Biochemist: The site on this NADPH-dependent FMN reductase from Tessaracoccus is made of loops, with charged side chains mixed among greasy ones. How does a nanobody satisfy both on one surface?

The target sequence is MALKLIVTSTRDSRVGDAIAQRIAPAIAEGAGREVEVLDLVDVNLPLSLEPQMPSLGNYQHATTKAWAETVASADGFVFLTPEYNGFFTAAAKNAVDTVYAEWGGKPAAIVGYGFAGANRAVPMLAQLLTNVNLEVAESSVQMPFGEALGEEGLDIDALVAPHIDALRALGAQLA

The starting nanobody is EVQLVESGGGVVQPGGSLRLSCVASRINFREAVLAWYRQTPGNQRDWLATIKDPEWIRYADSVKGRFTVSRDNAKNTVYLQMNSLRPEDTALYYCRDQITHYWGQGTLVTVSS

This is the structural model for those sequences.
């Protein structure tokens, strides 16, 4: 069983997938185990069509059951989020809402990125994850663009480099 | 994907002014960081200015005081106001999304007497 690094941005013109590739090794090193990148673009969850609340565990649709199996298979989670309109992504909300029991009792952490490091989105996502009984890490990693946003645009290596030690520590919290 | 469409280029005499527009689509415009570049034949594209919001703007030294960047969120548009134009400002002008690195197709500005 591996840790899942969930890429929550799903727009065509996104950078979350590239960021995930740069942060996953540091998280894995800190955790002492494998980190699997789980891209919500590939998961492609519909808005839920379930006739009953997810907390009842009576999933009817194949997409819900497959997601439940994926979530159940993970030992812990890192959610990677930008800040859209002051909030975390709709895709993250939908992914968390789609199942319930499969989250509970597992460690989770958040990595935010953006002009201000997703400083509004991160605490709101932490509340959502707590509400489904994830054990959210005390500290998040927030990566503001800062000097990584230069004349040539955003440099993802420069964005991540100052946070490598924090990403390792975040991984250790999930061990 | 991001689409950026520049317009407003043309021929102008030295000392004249032009305003370029860049209309963005398929982007969260309020959160976007957009920039202007220019390119002469055989050279790399030169950065001119970047804007996130009215309080976060950067300019290249070569255009400070002559060029002004602004944005209109209602129209999903970034502007480059170019004043006191010189023949050396003749170039193809590009809009770029600084986060995703997408480019527009450019608009030509020619400064000649």
């Amino acid at each position: 069983m591996a840790l899942k690094l969930i890429v929550t941005s799903t727009r065509d013109s996104r950078v979350g997938d590239a960021i995930a590739q740069r942060i996953a090794p540091a998280i894995a090193e800190g955790a002492g185990r494998e980190v699997e990148v789980l891209d919500l673009v590939d998961v492609n969850l519909p808005l839920s069509l379930e006739p009953q609340m997810p907390s009842l565990g009576n999933y009817q649709h194949a997409t819900t059951k497959a997601w439940a199996e994926t979530v159940a298979s993970a030992d812990g989670f890192v959610f990677l989020t930008p800040e859209y309109n002051g909030f975390f992504t709709a895709a993250a909300k939908n992914a968390v809402d789609t199942v319930y029991a499969e989250w509970g009792g597992k460690p989770a952490a958040i990595v935010g990125y953006g002009f201000a490091g997703a400083n509004r989105a991160v605490p709101m996502l932490a509340q959502l994850l707590t509400n489904v009984n994830l054990e959210v890490a005390e500290s998040s990693v927030q990566m503001p663009f800062g000097e990584a946003l230069g004349e040539e645009g955003l440099d993802i290596d420069a964005l991540v480099a100052p946070h490598i030690d924090a990403l390792r520590a975040l991984g250790a919290q999930l061990a | 994907e991001v689409q950026l469409v520049e317009s407003g280029g043309g021929v102008v005499q030295p000392g004249g002014s032009l305003r370029l527009s860049c209309v963005a689509s398929r982007i969260n415009f309020r959160e976007a960081v957009l920039a202007w570049y220019r390119q002469t034949p055989g050279n790399q594209r030169d950065w001119l200015a970047t804007i996130k919001d009215p309080e976060w703007i950067r300019y290249a030294d070569s255009v400070k005081g002559r060029f002004t960047v602004s944005r209109d969120n209602a129209k999903n548009t970034v502007y480059l106001q170019m004043n006191s134009l010189r023949p050396e400002d003749t170039a193809l002008y590009y809009c770029r999304d600084q986060i995703t690195h997408y480019w527009g197709q450019g608009t030509l500005v020619t400064v000649s007497s």

Structural biologist: It has to match polar groups with partners while fitting against the hydrophobic ones. All structures and shifts in binding here are computed, not measured. Numbering is sequential along each chain, with no antibody scheme.

Biochemist: The first mutant is I99A+Y102R. In the binder's CDR3, Ile99 rests against target Val15, Phe145 and Leu154, while Tyr102 grazes Asp12 and Ser13.

Structural biologist: It is a far poorer predicted binder, with no reliable placement on the target. Alanine probably leaves that hydrophobic patch underfilled, though the arginine may contribute.

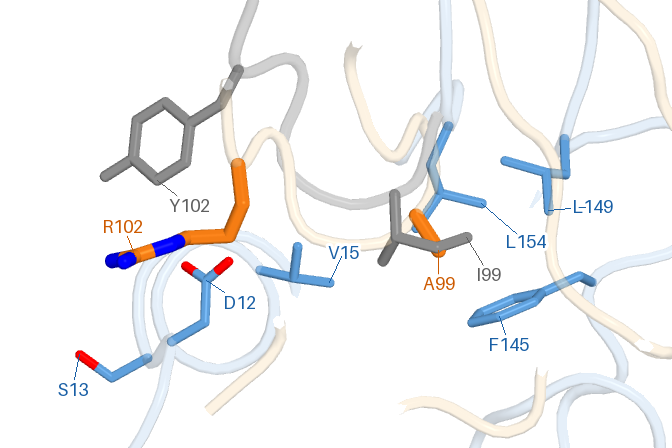
I99A+Y102R near target Val15, Phe145, Leu154, Asp12 and Ser13, with old side chains gray, new ones orange and target residues blue. Throughout, dashed lines are the polar contacts of just the one model drawn; a bond that most other predictions lack is treated as absent in the text.

Biochemist: What about W56I+Y102W? Trp56, in CDR2, lies against target Phe115, and Tyr102 has those light contacts.

Structural biologist: That ranks far lower than the start, and the model is too uncertain to show contacts. Isoleucine may be a poor substitute for a broad ring beside Phe115, but either change could be responsible.

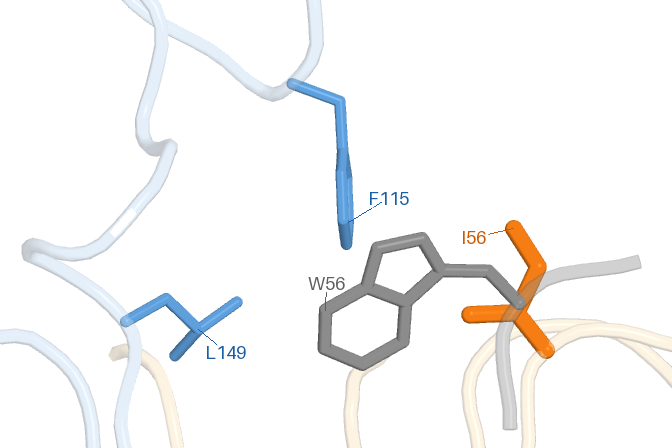
W56I beside target Phe115 and Leu149.

Biochemist: And V33Y+I99V? Val33, in CDR1, touches target Leu149, and Ile99 sits on its hydrophobic patch.

Structural biologist: The pair is expected to hurt badly, and no convincing complex emerges. Tyrosine may be too bulky beside Leu149, although this mutant can't separate that from shortening residue 99.

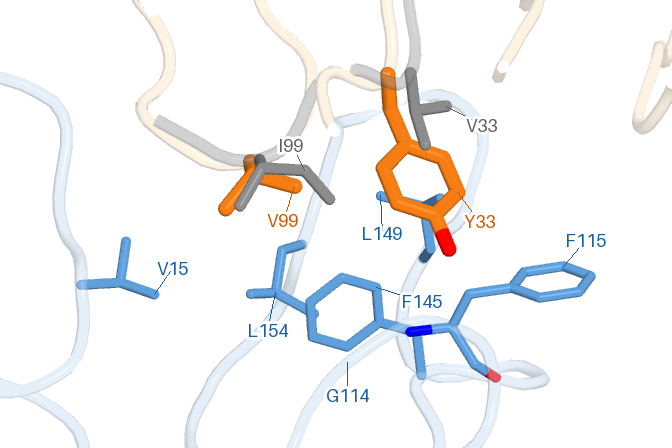
V33Y+I99V with target Val15, Phe145, Leu149 and Leu154.

Biochemist: Take E31D+K52Y. Glu31, in CDR1, brushes target Glu83, and Lys52, in CDR2, leans on Phe115.

Structural biologist: This is predicted to be beneficial and becomes the template, the best design so far. Asp31 hydrogen-bonds to the backbone of target Asn85, and Tyr52 keeps the Phe115 contact. The shorter acid plausibly positions its carboxylate better, and a ring may suit phenylalanine better than lysine does. Their separate effects are unknown.

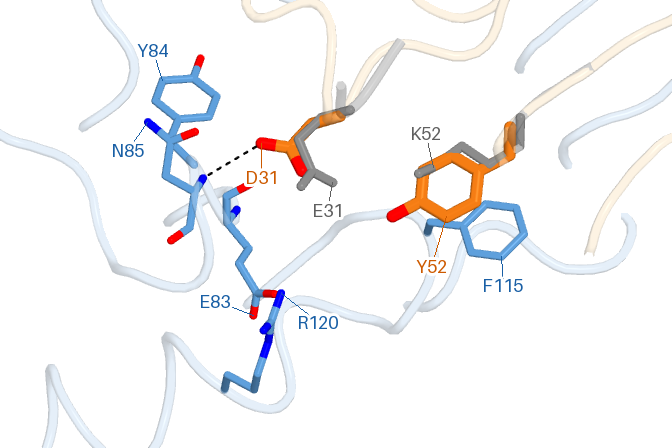
E31D+K52Y near target Glu83, Asn85 and Phe115.

Biochemist: On that template, how does A32L+H101K fare? Ala32, in CDR1, has no persistent target contact. His101, in CDR3, hydrogen-bonds to the backbone of target Leu154.

Structural biologist: It ranks higher, so both changes carry forward. Leu32 still has no regular partner, and Lys101 keeps the hydrogen bond. Elsewhere, binder Thr100 gains target Arg14, while binder Val2 loses its packing with Ser13. The loops may settle differently, but these contacts don't clearly explain the gain.

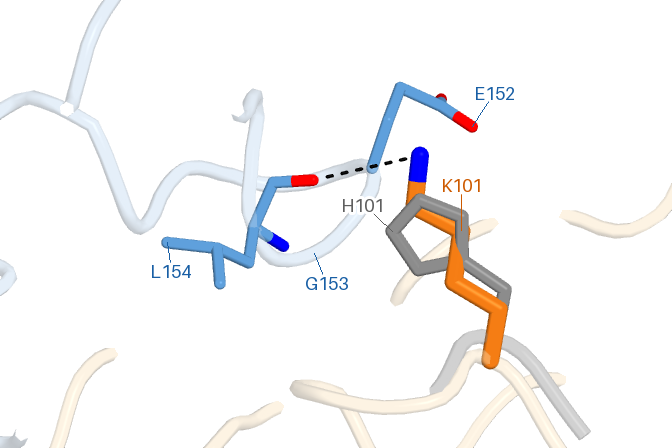
H101K beside target Glu152, Gly153 and Leu154.

Biochemist: Consider Y52G+T100L. Tyr52 contacts target Phe115, and Thr100, in CDR3, nestles against Ser13 and Arg14.

Structural biologist: That is predicted to be very harmful. Gly52 hardly reaches Phe115, Leu100 only skims Asp12, Arg14 and Val15, and binder Asp31 loses its bond to Asn85. Removing the ring and putting leucine against a largely polar loop could each loosen the fit.

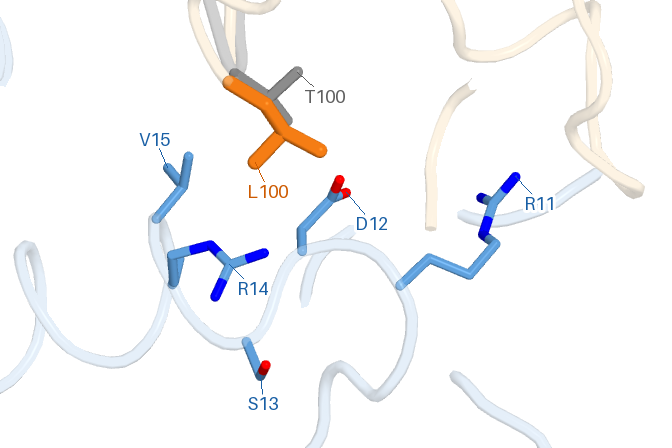
T100L alongside the target loop from Arg11 to Val15.

Biochemist: What of V33F+Y52W, where the old residues touch target Leu149 and Phe115, respectively?

Structural biologist: It ranks far below the template, with no dependable binding orientation. Both side chains grow, so crowding is a reasonable guess.

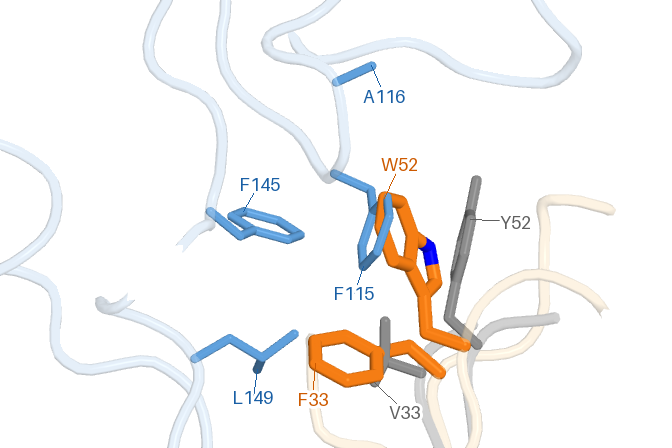
V33F+Y52W laid onto the template's pose, near target Phe115 and Leu149.

Biochemist: Then D31E+Y52L? Asp31 bonds to the target's Asn85 backbone, and Tyr52 meets Phe115.

Structural biologist: The prediction is strongly deleterious, and the nanobody's position is unresolved. Glutamate keeps the charge but may overshoot the backbone partner, while leucine gives up the flat aromatic face.

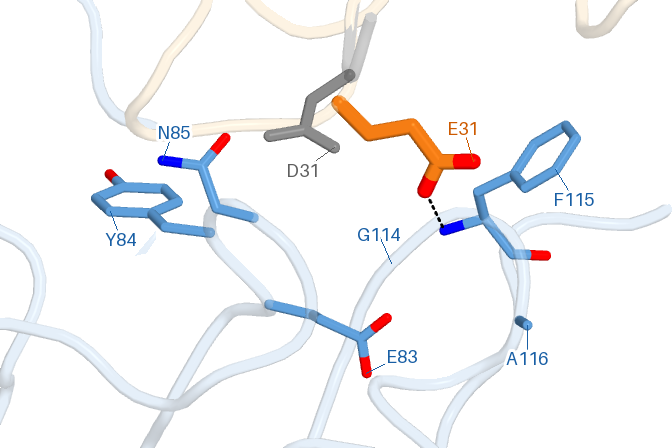
D31E near target Glu83, Tyr84 and Asn85.

Biochemist: How about I99L+T100A? Ile99 covers target Val15, Phe145 and Leu154, and Thr100 adjoins Ser13 and Arg14.

Structural biologist: It is a much poorer predicted binder, without a trustworthy structure. Isoleucine and threonine both branch at the beta carbon, and neither replacement does, so the loop's shape or its close fit may suffer.

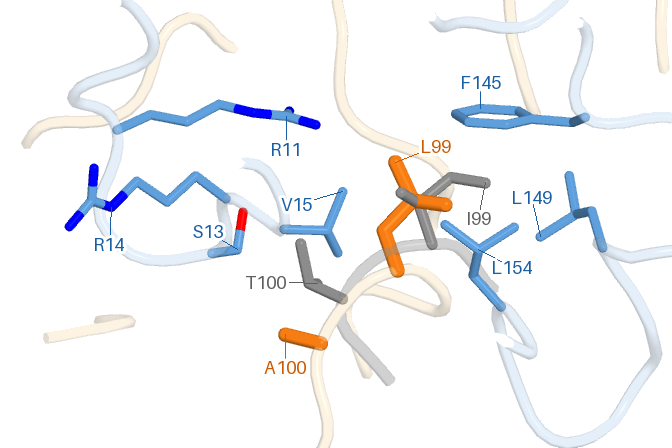
I99L+T100A with target Ser13, Arg14, Val15, Phe145 and Leu154.

Biochemist: And V33L+Y52W, again replacing the partners of target Leu149 and Phe115?

Structural biologist: This too is expected to hurt greatly, and no clear complex forms in the model. Every enlargement of Val33 so far has accompanied a large drop, but this mutant shares Trp52 with the phenylalanine version, so tryptophan could explain both of those.

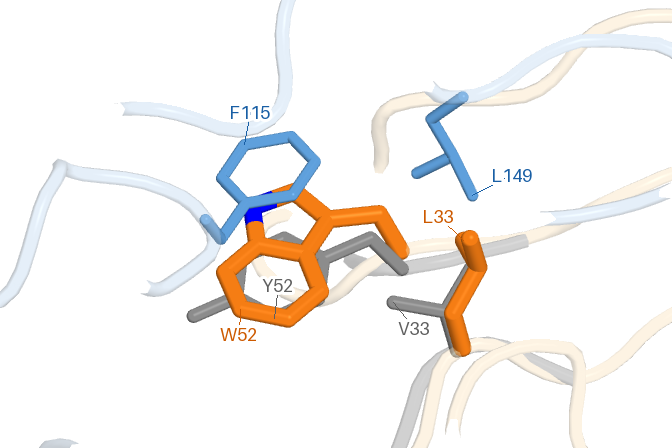
V33L+Y52W superimposed on the template's pose, beside target Phe115 and Leu149.

Biochemist: Take Q98R+T100W. Gln98, in CDR3, hydrogen-bonds to the target's Glu151 backbone, lies against Gly153 and pairs backbone to backbone with Leu154. Thr100 touches Ser13 and Arg14.

Structural biologist: That ranks far lower, with no credible placement. Arginine might look attractive near an acidic loop, but glutamine's hydrogen bonds are to backbone, where geometry probably matters more than charge. Tryptophan may also be too large for its spot.

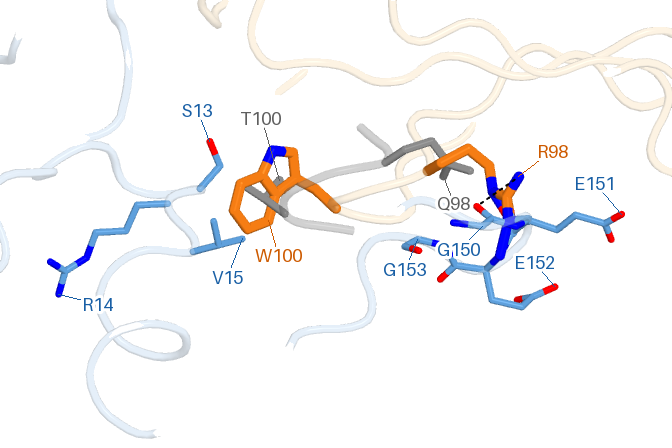
Q98R+T100W near target Ser13, Arg14, Glu151 and Gly153.

Biochemist: What happens with R96Y+T100S? Arg96, in CDR3, hydrogen-bonds to the target's Glu152 backbone, and Thr100 still meets Ser13 and Arg14.

Structural biologist: It is predicted to be severely harmful, and the contacts can't be read with confidence. Tyrosine removes a flexible, positive donor beside an acidic loop, and serine lacks threonine's methyl group. Either loss could matter.

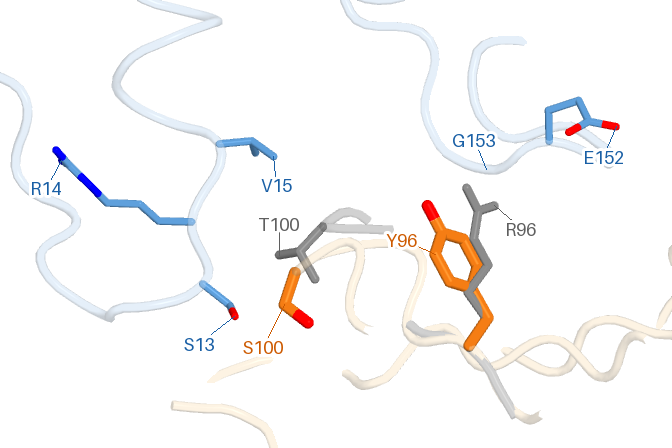
R96Y+T100S laid onto the template's pose, near target Ser13, Arg14 and Glu152.

Biochemist: And N28F+Y52L? Asn28, in CDR1, hydrogen-bonds to target Arg11, and Tyr52 rests on Phe115.

Structural biologist: The mutant ranks well below the template and has no settled orientation. Phenylalanine's side chain can't make that hydrogen bond, but Leu52 appeared in another large drop and could suffice.

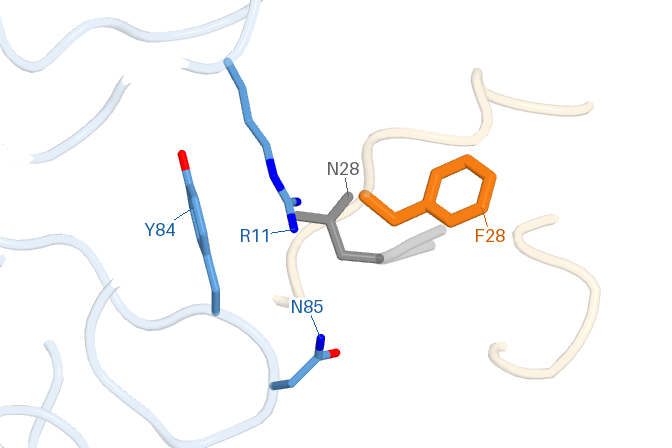
N28F near target Arg11, Tyr84 and Asn85.

Biochemist: Consider P54E+I99V. Pro54, in CDR2, has no lasting target contact, while Ile99 touches target Val15, Phe145 and Leu154.

Structural biologist: This is expected to help, and it becomes the template. Val99 keeps Val15 and Phe145 but lets go of Leu154. Glu54 finds no consistent partner, and binder Arg26 now lies against target Arg11. The cause of the gain is unclear. Still, beta-branched valine is tolerated here, which casts more suspicion on tyrosine in V33Y+I99V.

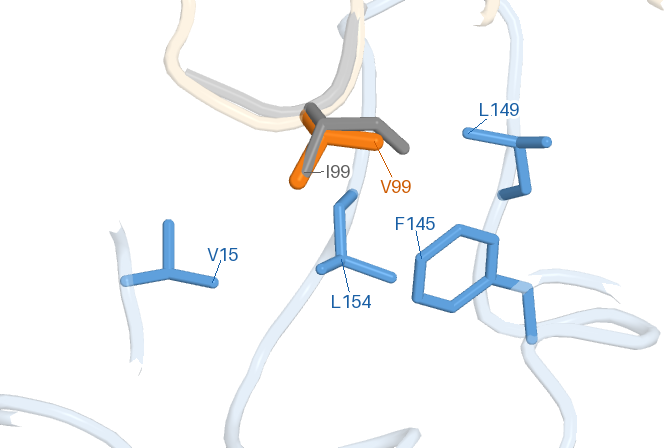
I99V among target Val15, Phe145, Leu149 and Leu154.

Biochemist: What about I27H+D31L? Ile27, in CDR1, grazes target Arg11 and Asn85, and Asp31 bonds to the Asn85 backbone.

Structural biologist: It is a far poorer predicted binder. His27 settles against Arg11, but Leu31 only brushes Glu83, and binder Arg26 loses its contact with Arg11, along with that close approach of like charges. Leucine's side chain can't hydrogen-bond, which plausibly contributes, though histidine may too.

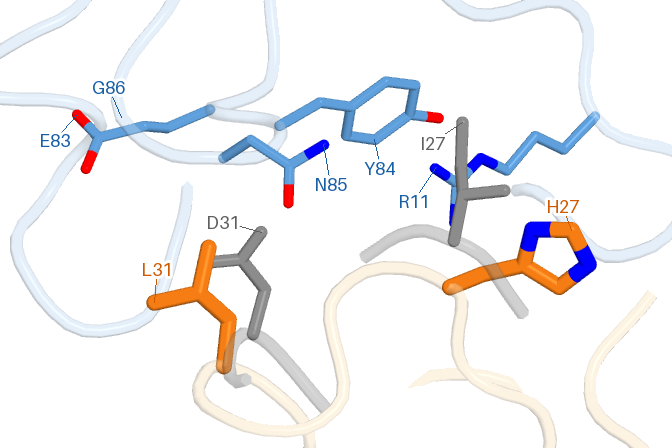
I27H+D31L near target Arg11, Glu83 and Asn85.

Biochemist: Which design is best overall?

Structural biologist: The one carrying E31D+A32L+K52Y+P54E+I99V+H101K. It ranks far higher than the start, and its interface is modelled with confidence.

Its sequence is EVQLVESGGGVVQPGGSLRLSCVASRINFRDLVLAWYRQTPGNQRDWLATIYDEEWIRYADSVKGRFTVSRDNAKNTVYLQMNSLRPEDTALYYCRDQVTKYWGQGTLVTVSS

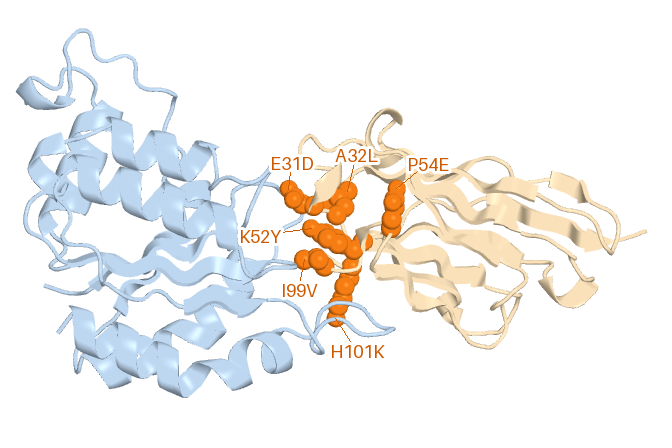
The whole final complex, with the target pale blue, the binder pale orange and side chains that differ from the start as orange spheres.

Biochemist: So what does this target want from a binder?

Structural biologist: The predictions favor hydrogen bonds to its loop backbones: from binder Asp31 to Asn85, from Gln98 and framework Tyr37 to Glu151, from Arg96 to Glu152, and from Gln98 and Lys101 to Leu154. They also favor the aromatic Tyr52 and Trp56 against target Phe115, and compact, beta-branched residues elsewhere: Val33 on Leu149, Val99 on Val15 and Phe145, and Thr100 on Ser13 and Arg14.

They argue against enlarging binder position 33, replacing Asp31 or Thr100, putting alanine or leucine at 99, trading Tyr52 for glycine, leucine or tryptophan, and disturbing Trp56, Arg96 or Gln98. Because the changes came in pairs, each of these preferences remains an inference.